The surface covered by this nanobody runs across several strands of its target and onto the neighbouring loops, mixing hydrophobic side chains with polar and charged ones. The target is fatty-acid oxidation protein subunit alpha from Bacteroidota, or possibly one domain of it. Every structure and outcome here was computed, and none was tested at the bench.

Target sequence: MEKLTRYQDAVINFMRRYVAETSQEIYHDEVQRRVLIDRENNSFQLLSSGWRGNHYLFGPIFHFDLIDGKIWIQCNNTEREIVDELMADGVDRQDIVLGFVAPAARAFSGFAVA

Starting nanobody: QVQLVESGGGLVQPGGSLRLSCAASGIIGPVIRVGWYRQAPGKQRELVARSDFLGLEDYADSVKGRFTISRDNDKSTVYLQMNSLKPEDTAVYYCNIVRQLPVSPKKGSSWGQGTQVTVSS

In silico complex, binder last:
Amino acid sequence: MEKLTRYQDAVINFMRRYVAETSQEIYHDEVQRRVLIDRENNSFQLLSSGWRGNHYLFGPIFHFDLIDGKIWIQCNNTEREIVDELMADGVDRQDIVLGFVAPAARAFSGFAVA
Amino acid sequence: QVQLVESGGGLVQPGGSLRLSCAASGIIGPVIRVGWYRQAPGKQRELVARSDFLGLEDYADSVKGRFTISRDNDKSTVYLQMNSLKPEDTAVYYCNIVRQLPVSPKKGSSWGQGTQVTVSS
Repeated sequence: MEKLTRYQDAVINFMRRYVAETSQEIYHDEVQRRVLIDRENNSFQLLSSGWRGNHYLFGPIFHFDLIDGKIWIQCNNTEREIVDELMADGVDRQDIVLGFVAPAARAFSGFAVA
Repeated sequence: QVQLVESGGGLVQPGGSLRLSCAASGIIGPVIRVGWYRQAPGKQRELVARSDFLGLEDYADSVKGRFTISRDNDKSTVYLQMNSLKPEDTAVYYCNIVRQLPVSPKKGSSWGQGTQVTVSS
């Protein structure tokens, strides 16, 4: 319970920190970034959505799932060093899975395979 | 490994058009961003056009309204449509693709060998 809440907070805080640190004019007023928090299903996402002129923009910047006590990084569409920031917030390296990496390749990542 | 092969360059008169293609092979995992850069003799490589995973496009001021980046994700190909070409567009054009890597996200950048575009009368 304490570990689960701590890991939930780590991913939520990371996403909020990212939004705060990147709040420049990269996005138009009609393009929003929302931190979606589902503690009950252990799913967390930073979603970008909205219009830039005649172009509709919709997609995840980050997605995390907490599965069996581990943080699965399912999506990182930035060059941000997510794993370093999570470990600084107290996440153990062995509790991180690079979900966007094919299972056979995860053994070479230095993180958990599942 | 990711391999990028550019094509479509050549010699063209001012006001002409060219379409550059960049065929990617060996890509594993999501593509974060695609782009075209250029380098004229004696100058540093500069951004021409880029498109991120959301489809947000960014262009150098000197090419806005004349150049259009696009991609076909099914074919793993990136395009640059260049219209109203000027002598100052003469350069080697490089394709760039940034993808998520299993070891380090920051090092998912791959570059092609370049294709020459020459605009002269």

Residues are numbered sequentially along each chain, without an antibody numbering scheme. In the starting model, the binder's CDR1 lay against the target loop from N77 to E79, CDR2 covered the strands around target L57 to I61, and CDR3 reached target N76, N77, E81 and F100. A script chose the mutations, and each mutant was built on and compared with the incumbent, the best design up to that point.

## Mutant 1: K106G

The binder's K106, in CDR3, formed a salt bridge with target E81. With glycine there, predicted binding was reduced, and the mutant could not be placed reliably on the target. Glycine removes the charge and loosens the backbone, and either could have contributed.

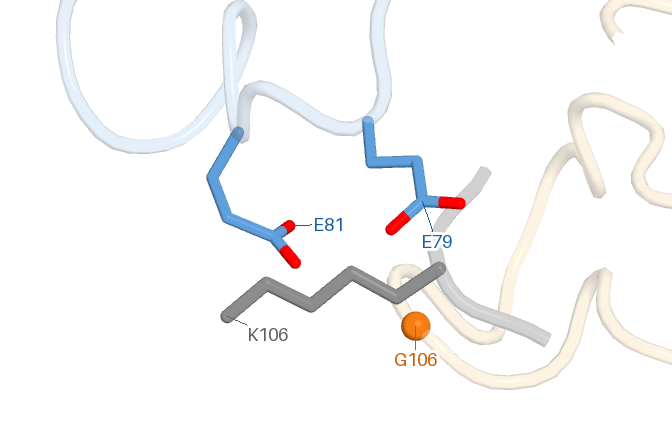
K106G near target E79 and E81, with the old side chain in gray, the new one in orange and the target's residues in blue. In every panel, a dashed line is a polar contact in that particular model; only those that persist from model to model count as bonds in the text.

## Mutant 2: Q100M

Q100, also in the binder's CDR3, hydrogen-bonded to target N77 and the backbone of N76, and rested against target N76 and F100. Methionine left predicted binding about the same, so the starting design stayed. The mutant's placement was uncertain, but methionine cannot reproduce glutamine's hydrogen bonds, which suggests they were worth little at this stage.

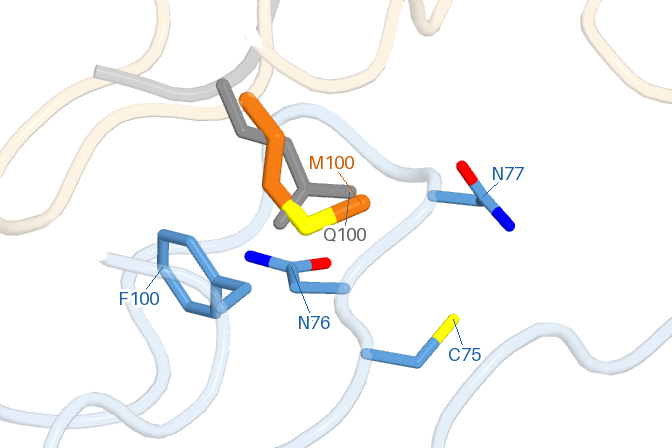
Q100M with target C75, N76, N77 and F100.

## Mutant 3: R33K/Q100T/P105I

Alongside the same glutamine, this mutant changed the binder's R33, a CDR1 residue paired with target E79, and P105, a CDR3 residue with no consistent contact. It came out behind in the prediction. With no dependable model of the complex, the loss could not be traced to any one mutation.

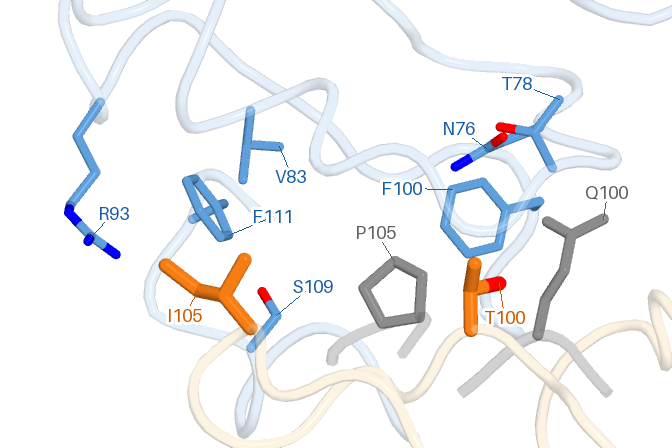
Q100T and P105I with target N76, T78, V83, R93, F100, S109 and F111.

## Mutant 4: F53S

The ring of the binder's F53, in CDR2, lay against target P60, I61 and N77. Replacing it with serine was predicted to strengthen binding greatly, and this mutant became the incumbent.

The serine made no lasting contact itself. Instead the nanobody shifted, and its V103 in CDR3 settled against A105, F108 and S109 on a target helix. The gain probably came from this new seating, which gave valine a largely nonpolar surface to cover. It did not show that the old site was hostile to a ring.

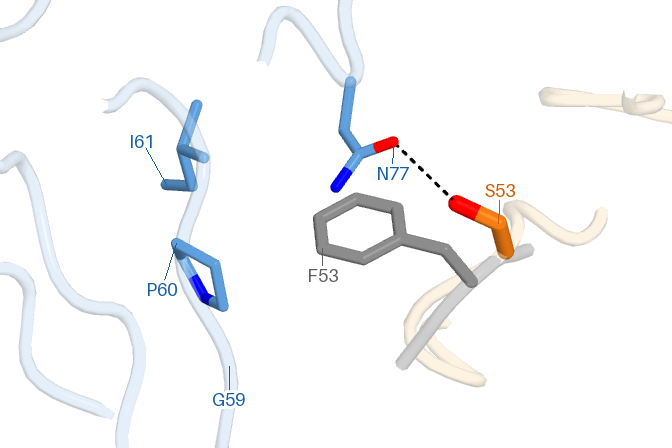
F53S with target G59, P60, I61 and N77.

## Mutant 5: R33K/V103T

The binder's R33 still paired with target E79, and V103 now sat on the helix. Changing both gave a poorer predicted binder.

Lysine kept the salt bridge, but threonine only grazed target V101, A105, F108 and S109, and the binder's K107 lost a hydrogen bond to the backbone of target N76. Threonine trades one of valine's methyl groups for a hydroxyl, a likely handicap on this patch, though the mutation was not tested alone.

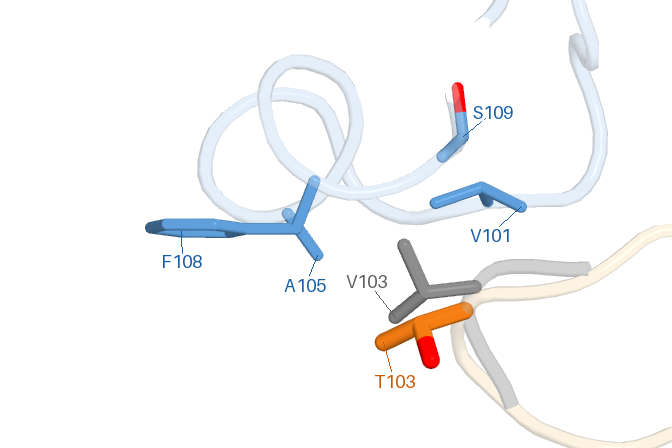
V103T with target V101, A105, F108 and S109.

## Mutant 6: S104D

S104, in the binder's CDR3, brushed target L98 and F100. The aspartate mutant was expected to be a much weaker binder, and no reliable pose emerged. A plausible reason is the cost of stripping water from a carboxylate beside hydrophobic side chains, although the position may simply have little room.

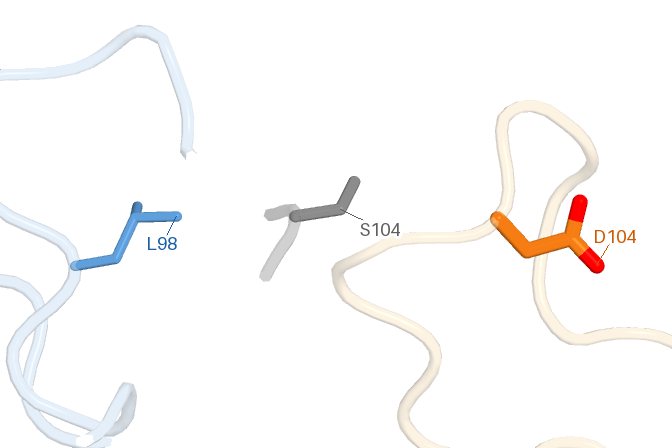
S104D beside target L98, with the mutant laid onto the earlier design's pose.

## Mutant 7: S53R/V103H/S104L

Of these binder residues, S53 had no regular partner, V103 packed against the target helix, and S104 lightly touched target L98 and F100. Predicted binding was sharply reduced. The complex was too uncertain to read, but all three replacements were larger, so crowding is one possibility.

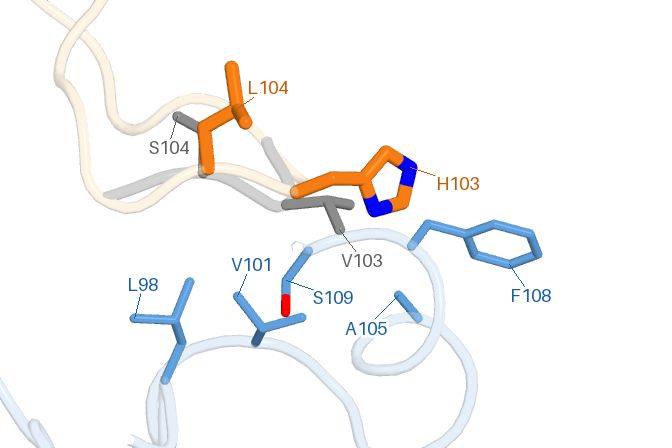
V103H and S104L with target L98, V101, A105, F108 and S109.

## Mutant 8: L54N/G55E/P105V

In the binder's CDR2, L54 lay on target G59 and I61, while G55 skimmed target L57. In the incumbent's pose, binder P105 nestled against target V83, L98 and F111. The mutant came out far behind in the prediction, with no trustworthy placement. It put polar groups over a nonpolar stretch of strand and removed a proline that may have braced CDR3, but those effects could not be separated.

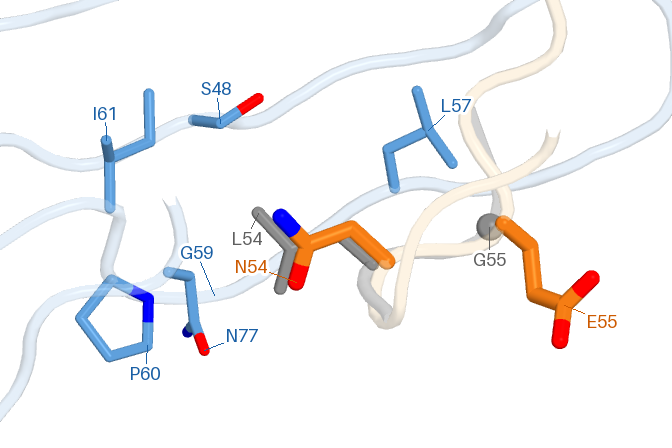
L54N and G55E with target S48, L57, G59, P60, I61 and N77, the mutant laid onto the earlier design's pose.

## Mutant 9: E57W

The binder's E57, in CDR2, made only glancing contact with target R52. With tryptophan, predicted binding was essentially unchanged, and the incumbent stayed. The new residue leaned on target R52 and made a backbone-to-backbone hydrogen bond with target I26. Those contacts may merely have offset the lost attraction between glutamate and arginine.

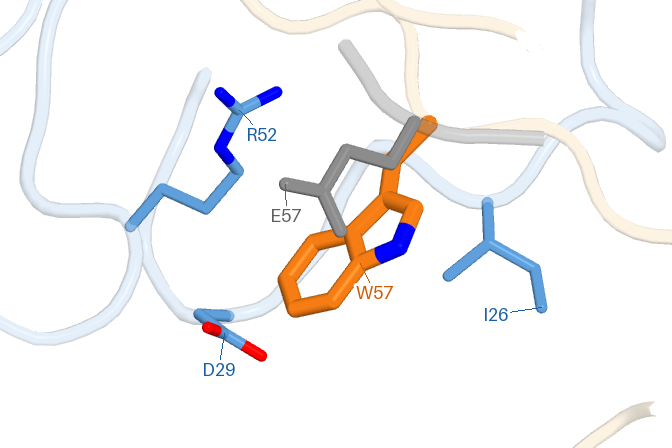
E57W with target I26, D29 and R52, the old binder laid onto the new pose.

## Mutant 10: R33K/S53F/S109E

This combination changed the binder's R33, the partner of target E79, and two serines without steady contacts, S53 in CDR2 and S109 in CDR3. It came out ahead in the prediction, and all three mutations were carried forward.

K33 kept the salt bridge, the restored F53 covered target P60, I61 and N77 again, and binder L54 gained contact with target F58. Binder V103 lost target A105 but stayed on the helix. The new E109 sat near target E79, where like charges would ordinarily repel. Perhaps the design now enjoyed both the ring's packing and the helix contact, but no single mutation can be credited.

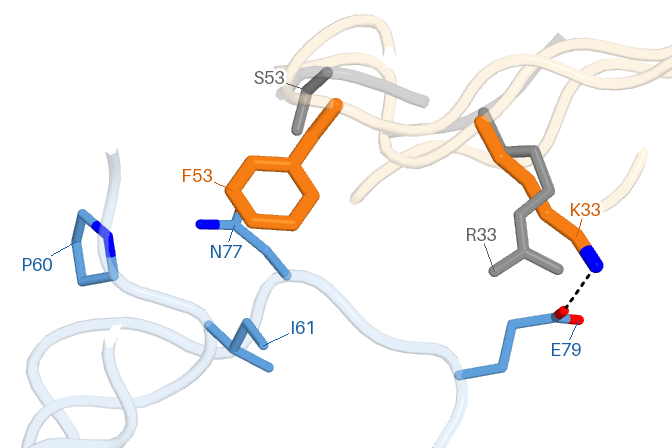
S53F and R33K with target P60, I61, N77 and E79.

## Mutant 11: L56V/V98N/K106H

The binder's L56, in CDR2, touched target H28, R52 and L57. In CDR3, V98 rested on target E79 and K106 paired with target E81. Together the mutations were predicted to weaken binding considerably.

The shorter valine no longer reached target R52. Asparagine hydrogen-bonded to target E79, and histidine to target E81 in place of the salt bridge. Binder L54 also left target F58 and G59, and binder K107 lost its bond to the backbone of target T78. The new hydrogen bonds apparently could not make up for these losses.

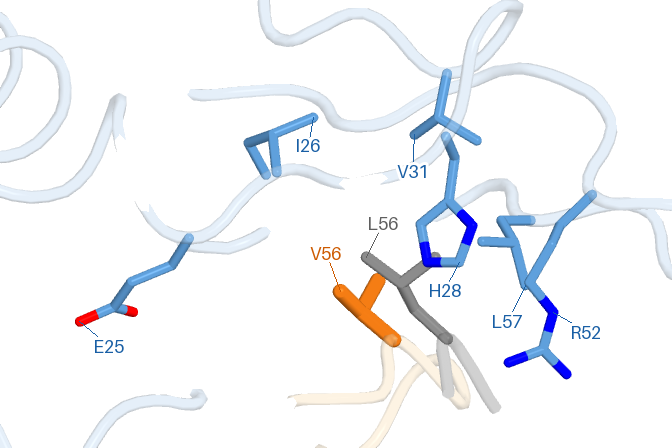
L56V with target E25, I26, H28, V31, R52 and L57.

## Mutant 12: K33L/V103H

Binder K33 formed the salt bridge to target E79, and binder V103 packed against target F108 and S109. The result was a far poorer predicted binder.

Leucine touched target E79 without answering its charge, and binder V98 lost contact with that glutamate. Histidine met target A105 in place of F108 and S109. Either change could have been costly, and easing the repulsion between binder E109 and target E79 did not rescue the design.

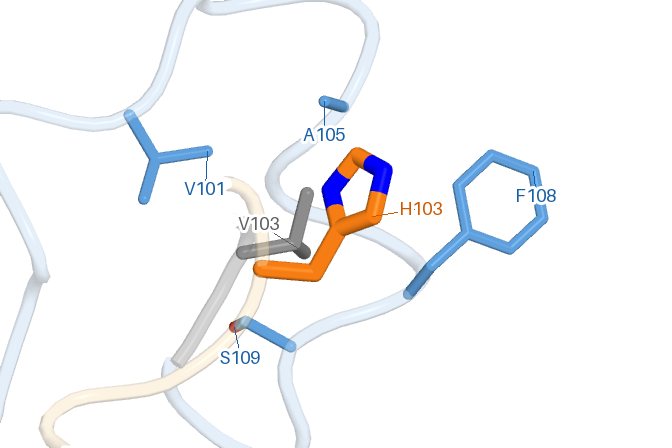
V103H with target V101, A105, F108 and S109.

## Mutant 13: F53Y/L54Y/L56K

All three positions were in the binder's CDR2: F53 on target P60, I61 and N77, L54 on target F58 and G59, and L56 on target H28, R52 and L57. This mutant was expected to be a weaker binder.

Y53 hydrogen-bonded to target N77 but gave up P60 and I61. Y54 moved to target S48 and I61, and K56 to target E25 and Y27. The loop had lost much of its hold on target L57 to P60, which probably suited the more hydrophobic originals better.

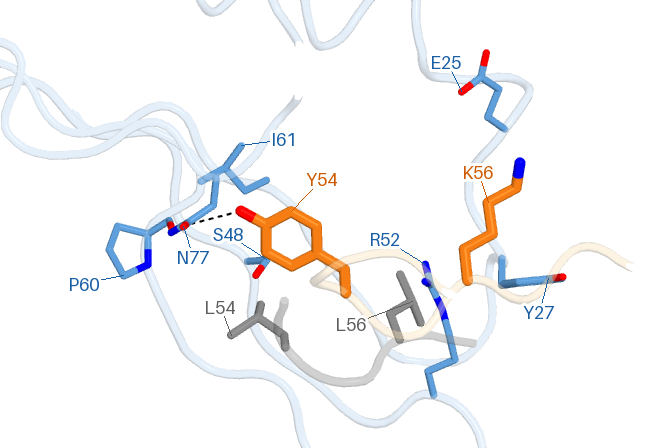
L54Y and L56K with target E25, Y27, S48, R52, P60, I61 and N77.

## Mutant 14: F53T/S104V

Here the binder's F53, lying on target P60, I61 and N77, changed together with S104, at the edge of target L98 and F100. Predicted binding was greatly reduced, and the pose was unresolved. Since serine had once done well at position 53, losing the ring is not a sufficient explanation. The branched valine may have fitted poorly at 104, but that was not isolated.

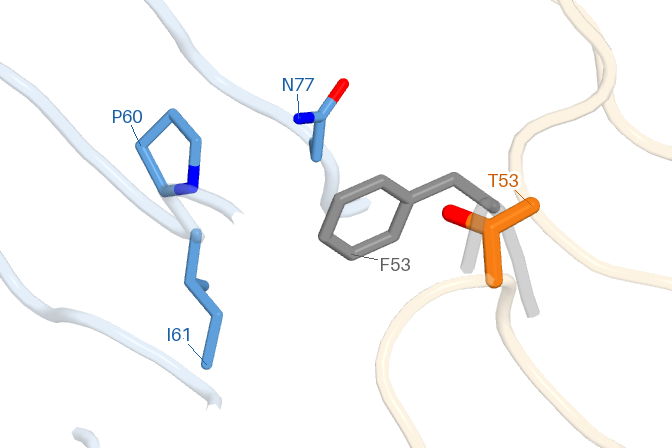
F53T with target P60, I61 and N77.

## Mutant 15: L54I/D58F/V98Y

Binder L54 packed against target F58 and G59, binder D58 in CDR2 just reached target E25, and binder V98 touched target E79. The mutant fell well behind in the prediction. No convincing complex was available to show whether the reshaped leucine or either new ring was responsible.

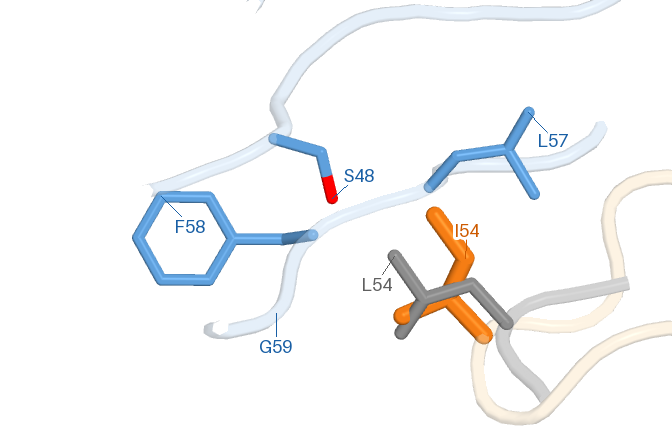
L54I with target S48, L57, F58 and G59.

## Mutant 16: Q100Y

By now the binder's Q100 simply rested against target F100. Tyrosine was predicted to weaken binding severely, and the nanobody could not be positioned with confidence. Flexible methionine had been neutral in the starting design, so a broad, rigid ring may be harder to accommodate here.

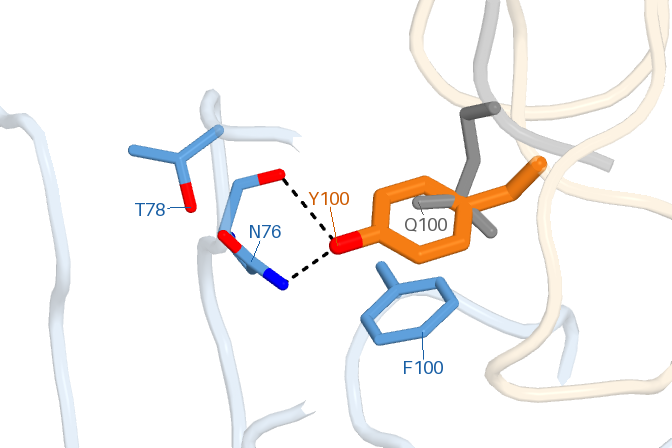
Q100Y with target N76, T78 and F100.

## Mutant 17: I28K/R99W

Neither the binder's I28, in CDR1, nor its R99, in CDR3, had a consistent contact with the target. Predicted binding was improved, and both mutations were kept. The new residues had no steady contacts either, so the contacts do not explain the gain. An indirect effect on loop shape is possible.

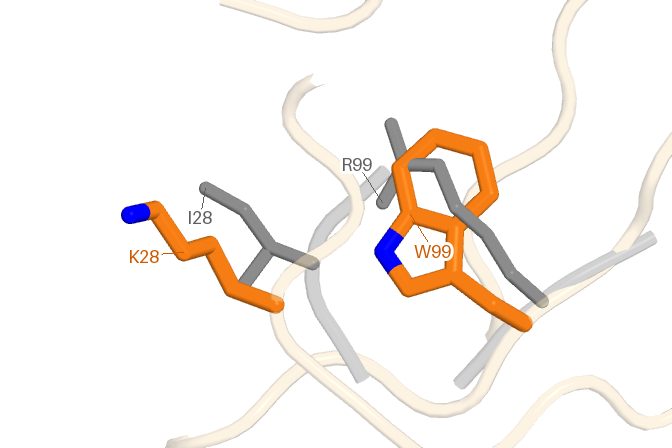
I28K and R99W, with no target residue close enough to be drawn.

## The resulting design

The best design overall was mutant 17, which differed from the start by I28K/R33K/R99W/S109E. It was expected to be a much stronger binder than the starting nanobody, although its modelled interface earned only moderate confidence.

Final sequence: QVQLVESGGGLVQPGGSLRLSCAASGIKGPVIKVGWYRQAPGKQRELVARSDFLGLEDYADSVKGRFTISRDNDKSTVYLQMNSLKPEDTAVYYCNIVWQLPVSPKKGESWGQGTQVTVSS

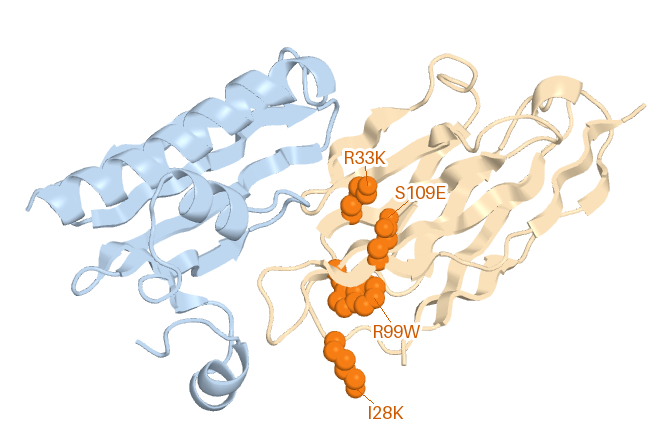
The final complex, with the target in pale blue, the binder in pale orange and the side chains that differ from the start as orange spheres.

## What this target wants

The predictions favored positive charges facing the target's acidic loop: lysine or arginine at binder position 33 for target E79, and lysine at 106 for target E81. Between that loop and the strands, binder I32 packed against target N77 and T78, while binder K107 hydrogen-bonded to the backbone of target N76 and T78.

On either side, they favored hydrophobic packing. In CDR2, F53, L54 and L56 covered the target strand from L57 to I61, though position 53 also accepted serine in a shifted pose. In CDR3, V103 sat on target A105, F108 and S109, and P105 on target V83, L98 and F111. Much of this evidence came from combined mutations, so it supports the pattern more firmly than any single choice.

The clearest things to avoid, by these predictions, were glycine at binder position 106, aspartate in place of the small serine at 104, and tyrosine at 100. Mutants that brought polar side chains onto the hydrophobic patches generally lost ground too, and new hydrogen bonds did not make up for lost packing.